The target is small ribosomal subunit protein uS10 from Bacilli, and the binder is a nanobody. Residues are numbered sequentially along each chain shown.

Target: MAKQKIRIRLKAYDHRILDQSAEKIVDTAKRSGAEVSGPIPLPTERNVFTILRAVHKYKDSREQFEMRTHKRLIDIVNPTPQTVDSLMRLDLPSGVDIEIKL

Starting nanobody, the first parent: EVQLVESGGGLVQTGDSLRLSCAASGSFSSALSEAWFRQAPGKQRELVARVDILGSPTYADFAKVRFTISRDTAKQTVYLQMSSLRPEDTAVYYCAVRQSSPSYWGQGTQVTVSS

In silico complex, binder last:
Amino acid sequence: MAKQKIRIRLKAYDHRILDQSAEKIVDTAKRSGAEVSGPIPLPTERNVFTILRAVHKYKDSREQFEMRTHKRLIDIVNPTPQTVDSLMRLDLPSGVDIEIKL
Amino acid sequence: EVQLVESGGGLVQTGDSLRLSCAASGSFSSALSEAWFRQAPGKQRELVARVDILGSPTYADFAKVRFTISRDTAKQTVYLQMSSLRPEDTAVYYCAVRQSSPSYWGQGTQVTVSS
């Protein structure tokens, strides 16, 4: 018999706002009476972008940009409708992406 | 990014039924809640029905008896079954999804109920 669980994955380029957001979610879920696992850091995603630019008349130049996406996992076990309502009231800062699964 | 497309609206007579559909697209798997709102001319937008991620519905008083919200998670679609329609139900019906802040809204579908 499976217990109901909400799995939340957070992603952000700025690890500081990511951790602040994760803490808000964990605290909110705990206040509603749900059991919480996490936040668990997940492997950082790295994306490298190369832009070809003509800087000199006879020579091309390249610029590389690395973007790191930090990730956290939170499991909320046995959530109630109050748990969901409390989560819906949270305002997360821009730059934090949230993915929710049951 | 999430896109919401409502369908199923139209012109019907008093007493008829309609089923509105809200199809979600984009890269998300679940929402904390999915809801239907409506706005009649000259009135403020009002909640009709909401279903949360756990499947628990909430209805406005005018909708409790006549309307049913349901969700097909496999199709990422939320339905509003409306029965015993009345002229006062005439409005633009909007689908809304809350996954995080801000909420996502559809463009709306017109429902017109004639006497």
């Amino acid at each position: 018999m499976a217990k109901q669980k909400i799995r939340i994955r957070l992603k952000a380029y700025d690890h500081r706002i990511l951790d602040q957001s994760a803490e808000k979610i964990v605290d909110t879920a705990k206040r509603s009476g749900a059991e919480v696992s996490g936040p668990i850091p997940l492997p950082t995603e790295r994306n490298v972008f190369t832009i070809l630019r003509a800087v000199h008349k006879y020579k091309d130049s390249r610029e590389q940009f690395e973007m790191r996406t930090h990730k956290r996992l939170i499991d909320i076990v046995n959530p109630t409708p109050q748990t969901v309502d409390s989560l819906m009231r949270l305002d997360l800062p821009s730059g934090v992406d949230i993915e929710i699964k049951l | 990014e999430v896109q919401l497309v409502e369908s199923g609206g139209g012109l019907v007579q008093t007493g008829d039924s309609l089923r509105l559909s809200c199809a979600a697209s984009g890269s998300f798997s679940s929402a904390l809640s999915e809801a239907w709102f409506r706005q009649a001319p000259g009135k403020q937008r009002e909640l009709v029905a909401r279903v949360d991620i756990l499947g628990s519905p909430t209805y406005a008083d005018f909708a409790k008896v006549r309307f049913t919200i349901s969700r097909d998670t496999a199709k990422q679609t939320v339905y509003l079954q409306m029965s015993s329609l009345r002229p006062e139900d005439t409005a633009v019906y909007y689908c809304a999804v809350r996954q995080s802040s801000p909420s996502y809204w559809g463009q709306g579908t017109q429902v017109t109920v004639s006497s």

Every structure and every verdict on binding below comes from computation; nothing was measured.

What happens when the nanobody takes Ser30Gly in CDR1 plus Leu54His in CDR2? The calculation disfavors the pair, so the parent stays as it is. In the parent, Leu54 lies against the target's Pro79, Thr80, Pro81 and Val84, while the backbone of Ser30 hydrogen-bonds with that of target Ile100. The variant's predicted pose is too uncertain to read new contacts from. One plausible reason for the loss is that histidine, more polar than leucine, suits this largely apolar pocket less well.

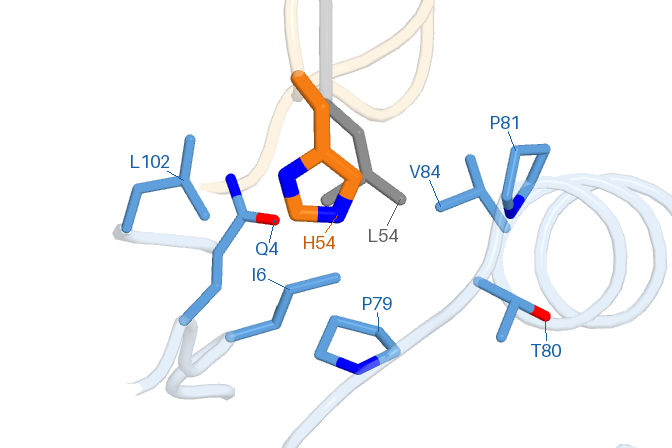
Leu54His, with the variant laid onto the parent's pose, near target residues Pro79, Thr80, Pro81 and Val84; the old side chain is gray, the new one orange and the target blue. Throughout, dashed lines are the polar contacts of just the one model drawn; the description keeps to bonds found in a majority of the models.

Does Ser101 in CDR3 matter, if Ser101Ala trims it to a methyl group? The substitution is predicted to be neutral, and the parent keeps its serine. Ser101 has no lasting contact with the target in this parent, and Ala101 only grazes target Leu92. With so little at stake on either side, a flat result is unsurprising.

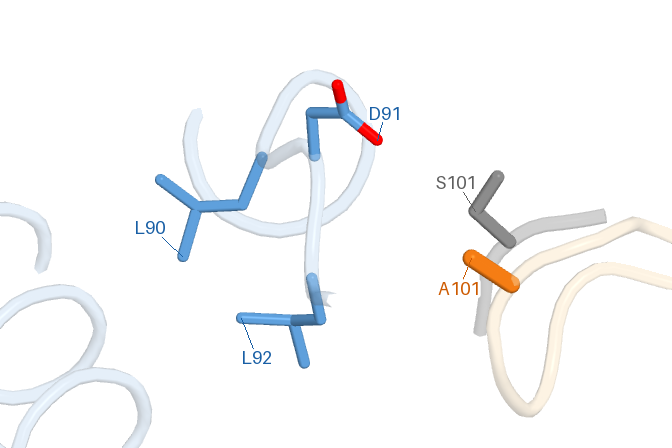
Ser101Ala in CDR3, near target residues Leu90, Asp91 and Leu92.

How does CDR3 respond to Ser100Leu + Pro102Arg, one apolar side chain and one charged one? Predicted affinity rises, and both substitutions carry forward into a new parent. Ser100 touches only target Ile98, whereas Leu100 covers Leu87, Leu92, Ile98 and Ile100. Pro102 has no steady contact; the Arg102 side chain hydrogen-bonds to the target's backbone at Pro93 and Val96 and rests on Ile98. Greater apolar cover and new polar bonds probably both help, but the pair was tried only together, so neither can claim the gain.

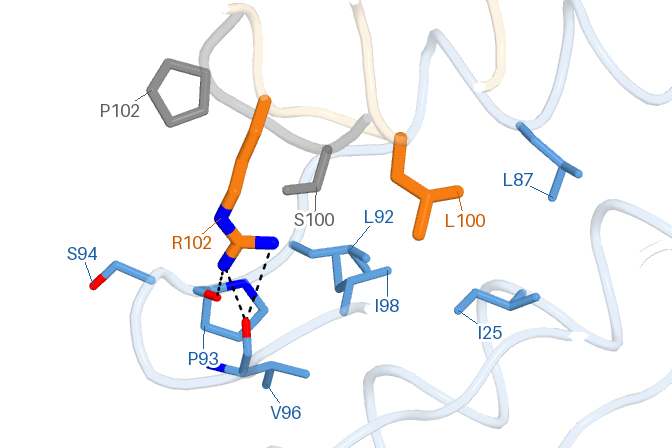
Ser100Leu + Pro102Arg in CDR3, near target residues Leu87, Leu92, Pro93, Val96 and Ile98.

Can the new parent take Ile53Leu in CDR2 along with Ser101Lys in CDR3? This variant scores below the parent and is dropped. Leu53 keeps all of isoleucine's contacts, with target Ile6, Val84 and Leu102. The change is larger in CDR3. Ser101 in this parent sits against target Asp91 and its side chain bonds to the backbone of Leu92; Lys101 bonds instead to the backbone of Val96 and touches Ile98. Arg102 loses its bonds to Pro93 and Val96. Perhaps the lysine displaces the arginine from a site they cannot share.

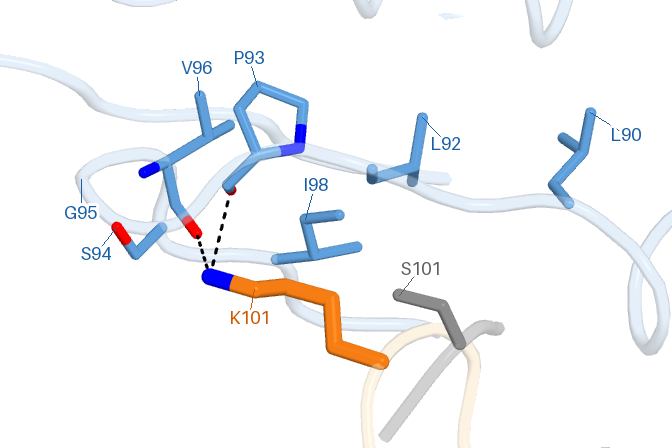
Ser101Lys in CDR3, near target residues Leu92, Pro93, Val96 and Ile98.

Would a bulkier aromatic group serve better at position 53, through Ile53Phe alone? The substitution is predicted to be deleterious, and isoleucine remains. Phe53 keeps target Ile6, Val84 and Leu102 and adds Pro79. Yet the neighboring CDR1 loses ground: Ser30 gives up its backbone bond with target Ile100, and Leu32 no longer reaches Val84 or Leu87. The larger ring may cost more around it than it earns.

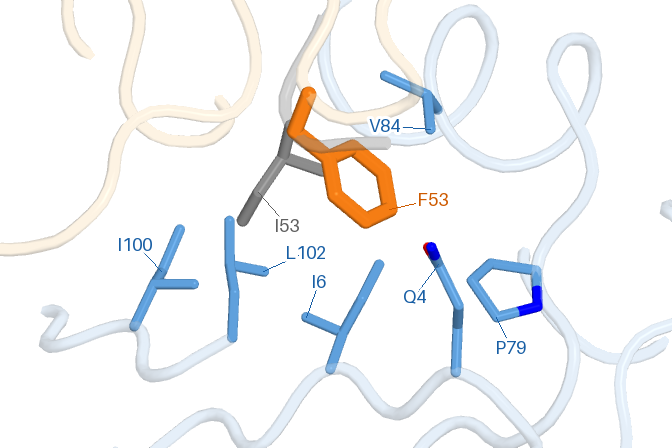
Ile53Phe in CDR2, near target residues Ile6, Pro79, Val84 and Leu102.

What do two positive charges do at Leu32Arg in CDR1 and Gln99Lys in CDR3? The calculation disfavors the variant, and the parent is unchanged. Leu32 covers target Val84, Leu87, Met88 and Ile100; Arg32 makes no steady contact at all. Gln99 rests on Ile100, while the Lys99 side chain bonds to the backbone of Ile98. CDR1 gains some contacts with Glu99 and Ile100, but these don't rescue the score. A likely reason is that a charged side chain is a poor replacement for leucine on an apolar surface.

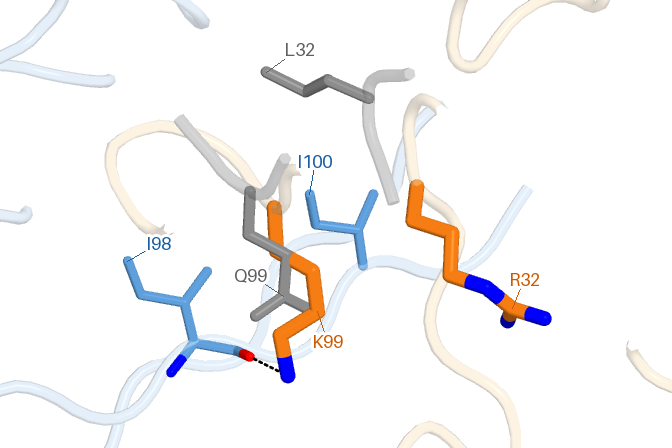
Leu32Arg + Gln99Lys, with the old binder laid onto the new pose, near target residues Ile98 and Ile100.

How does the interface take Asp52Tyr in CDR2 with Gln99Leu in CDR3? The variant scores above the parent, and both substitutions are kept. Asp52 makes only light contact with target Pro81 and Val84, whereas Tyr52 lies against Met88. Leu99 holds the same Ile100 that Gln99 did. Elsewhere, Leu100 now reaches Ile25, and the backbone of Ser101 bonds with those of Met88 and Leu90, though Leu54 loses Pro81. Trading a charge and an amide for less polar groups plausibly suits these neighbors, but the two effects can't be separated.

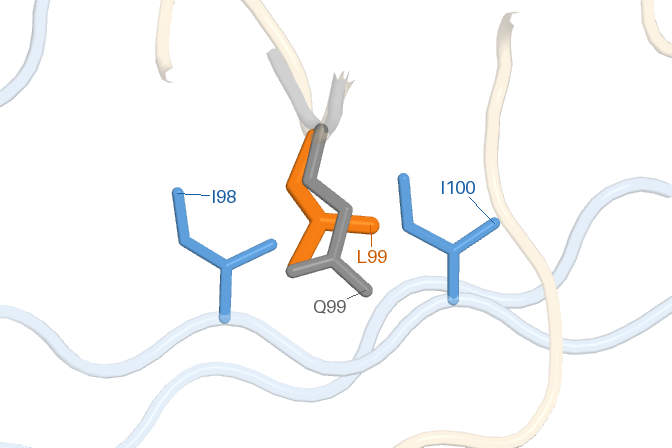
Gln99Leu in CDR3, near target residues Ile98 and Ile100.

What if both apolar anchors change at once, with Leu54Met in CDR2 and Leu100Tyr in CDR3? Predicted affinity falls sharply, and both leucines stay. In the parent, Leu54 covers target Pro79, Thr80 and Val84, and Leu100 covers Ile25, Leu87, Leu92 and Ile98. The variant's placement is not predicted reliably, so its contacts say nothing useful. Tyrosine's size and polar hydroxyl may sit badly among those aliphatic residues, but the pairing leaves the blame open.

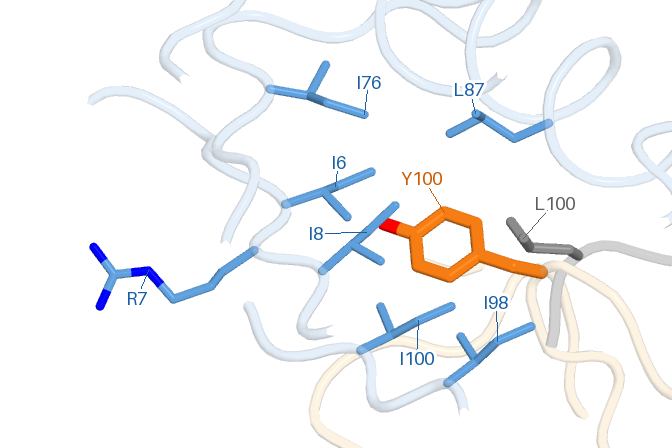
Leu100Tyr in CDR3, with the variant laid onto the parent's pose, near target residues Ile8, Leu87, Ile98 and Ile100.

Next, can Ser29Glu in CDR1 and Arg98Phe in CDR3 replace two polar contacts? Together they are predicted to be strongly deleterious, and neither is kept. The Ser29 side chain bonds to the backbone of target Ile100 and the residue touches Lys101; Glu29 merely brushes Ile100. Arg98 both contacts Met88 and bonds to its backbone through its side chain, while Phe98 retains only the contact. Phenylalanine's side chain cannot form such a bond, which probably contributes. The backbone bond between Ser30 and Ile100 also disappears.

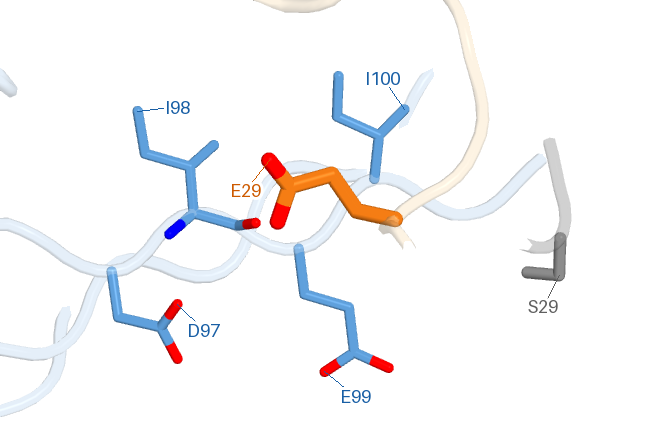
Ser29Glu in CDR1, with the old binder laid onto the new pose, near target residues Ile98, Glu99 and Ile100.

Does Pro57Thr, a CDR2 substitution away from the target, register at all? It does: the calculation favors it, and Thr57 joins the parent. Neither proline nor threonine has a steady contact with the target. The only recorded change is that Leu54 touches Pro81 again, which is too little to explain the gain.

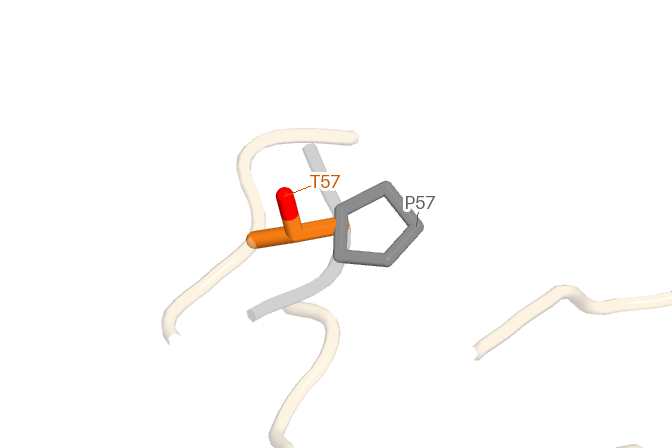
Pro57Thr in CDR2, with no target residue close enough to be drawn.

How about reshaping the apolar anchors with Leu54Trp in CDR2 and Leu100Ile in CDR3? This variant scores below the parent and is set aside. Trp54 keeps target Pro79, Thr80, Pro81 and Val84 and adds Gln4. Ile100 gains target Ile8 and Ile100 but gives up Leu92. The whole pose shifts, however, and CDR1 pays: Leu32 and Ser33 leave Met88, and Ser30 loses its backbone bond with Ile100. Tryptophan's bulk may be what forces the shift, though the pair doesn't prove it.

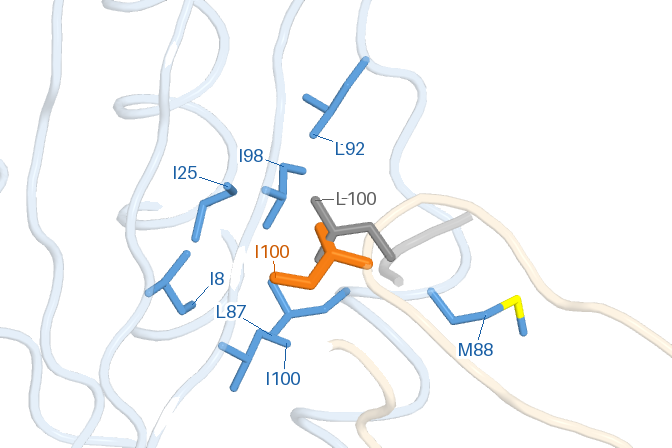
Leu100Ile in CDR3, near target residues Ile8, Ile25, Leu87, Leu92 and Ile98.

Could Ser30Trp in CDR1 and Leu99Pro in CDR3 add useful shape? Predicted affinity drops by a large margin, and the parent stands. Trp30 does lie against target Ile100, Lys101 and Leu102, but the backbone bond with Ile100 is gone. Pro99 hardly meets Ile100, Leu100 loses Leu87, and Ser101 loses its backbone bonds with Met88 and Leu90. Proline's rigid ring may disturb this stretch of CDR3.

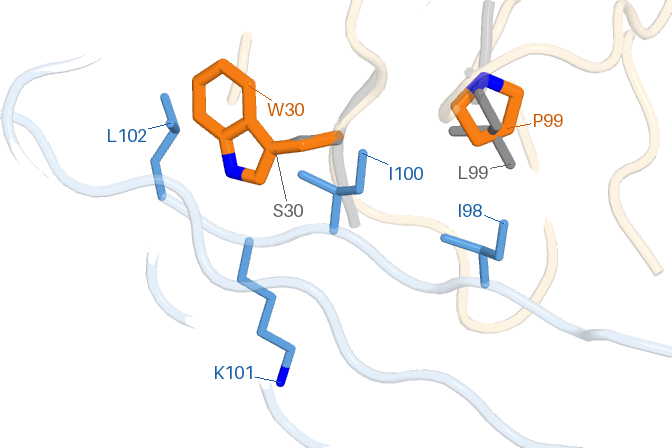
Ser30Trp + Leu99Pro, near target residues Ile98, Ile100, Lys101 and Leu102.

Will polar side chains do at Leu32Asn in CDR1 and Leu54Arg in CDR2? The pair is strongly disfavored by the calculation, and both leucines remain. Leu32 covers target Leu87, Met88 and Ile100; Leu54 covers Pro79, Thr80, Pro81 and Val84. No dependable pose emerges for the variant, so the new contacts are unknown. The likely problem is polarity, and in arginine's case charge, set against mostly apolar surfaces.

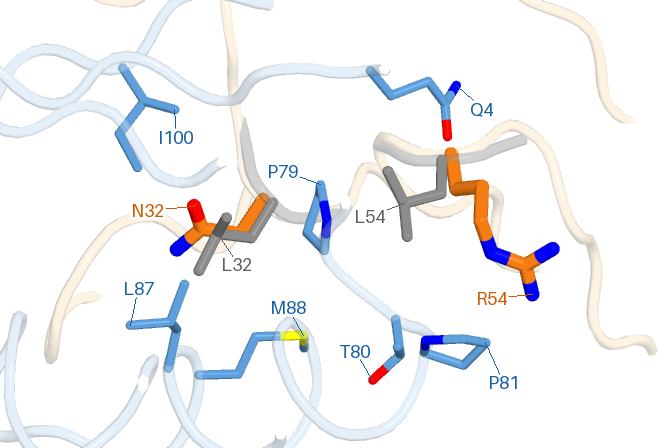
Leu54Arg + Leu32Asn, with the variant laid onto the parent's pose, near target residues Pro79, Pro81, Leu87, Met88 and Ile100.

Are gentler, still apolar swaps tolerated, such as Leu32Met in CDR1 with Leu99Val in CDR3? They are predicted to be deleterious together, and the parent keeps both leucines. Met32 holds all of leucine's contacts and adds target Val84; Val99 holds Ile100 and adds Ile98. The one recorded loss is a hydrogen bond from Ser101 to Asp91. The contacts don't clearly account for the lower score.

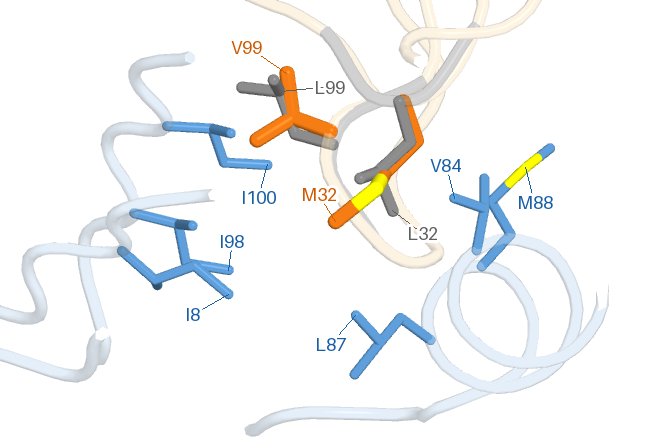
Leu32Met + Leu99Val, near target residues Val84, Leu87, Met88, Ile98 and Ile100.

What do Ser30Gly in CDR1 and Leu100Met in CDR3 do in this parent? The variant scores above it, and both substitutions carry forward. Gly30 preserves the backbone bond with target Ile100, which needs no side chain. Met100 keeps Ile25, Leu87 and Ile98, and trades Leu92 for Ile8 and Leu90. Methionine's long, flexible side chain may fit this apolar patch well, but the gain belongs to the pair.

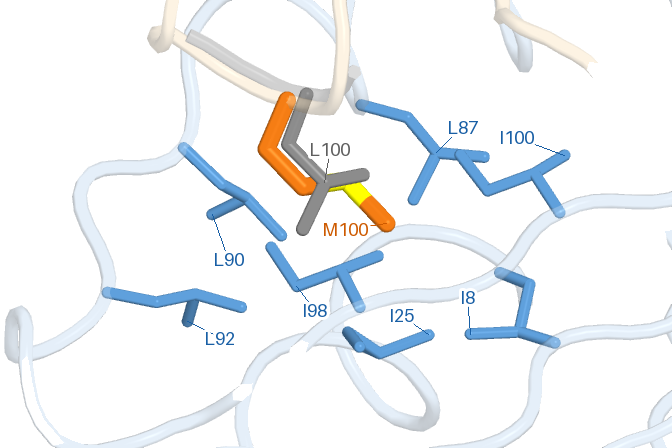
Leu100Met in CDR3, near target residues Ile8, Ile25, Leu87, Leu90 and Ile98.

Can the parent accept Leu54Ile in CDR2 with Arg102Met in CDR3? Predicted affinity falls heavily, and neither substitution is kept. Ile54 retains every contact of Leu54, adds target Gln4 and Ile6, and gains a backbone bond to Gln4. Met102, by contrast, has no steady contact, so the arginine's bonds to the backbone of Pro93 and Val96 vanish. Ser29 and Gly30 also lose their bonds with Ile100. Methionine cannot replace arginine's hydrogen bonds, which probably accounts for part of the fall.

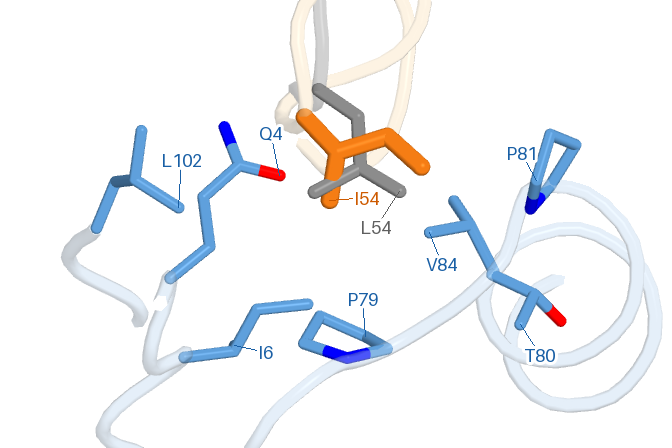
Leu54Ile in CDR2, near target residues Gln4, Ile6, Pro79, Pro81 and Val84.

The best design is therefore the parent carrying Ser30Gly, Asp52Tyr, Pro57Thr, Gln99Leu, Ser100Met and Pro102Arg, and it is predicted to be far better than the starting nanobody.

Final nanobody: EVQLVESGGGLVQTGDSLRLSCAASGSFSGALSEAWFRQAPGKQRELVARVYILGSTTYADFAKVRFTISRDTAKQTVYLQMSSLRPEDTAVYYCAVRLMSRSYWGQGTQVTVSS

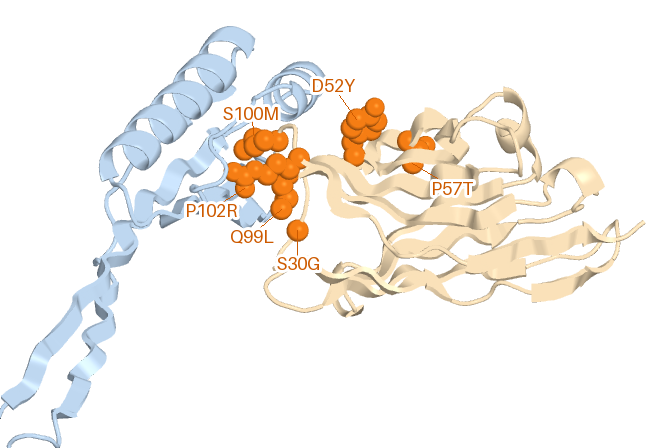
The whole final complex, with the target pale blue, the binder pale orange and the side chains that differ from the start as orange spheres.

What does this target want from a binder? The predictions favor an apolar core bordered by well-placed hydrogen bonds. At position 100, a long aliphatic side chain does best: leucine enters in one favored pair and methionine in another, reaching target Ile8, Ile25, Leu87, Leu90 and Ile98. Leucine is the safest choice at 32 and 54, where every replacement tried belongs to a losing pair, so no single one is proven harmful. Isoleucine suits 53; phenylalanine, tested alone there, is disfavored. Leucine at 99 and tyrosine at 52 arrive together in a favored variant.

The polar contacts deserve equal care. Arg102 reaches the backbone of Pro93 and Val96, Arg98 that of Met88, and Ser29 that of Ile100; the variants that remove these bonds score lower, always with other changes present. Position 30 needs its backbone bond more than a side chain, so glycine can serve. Ser101 is neutral to lose in the starting design, but it gains contacts later, and alanine is not retested there. Thr57 helps for reasons the contacts don't show.

The predictions advise against placing charge or extra polarity on the apolar patch, against bulky aromatics at 30, 53 and 54, and against judging a substitution by its own new contacts alone, since several variants gain some and still score lower.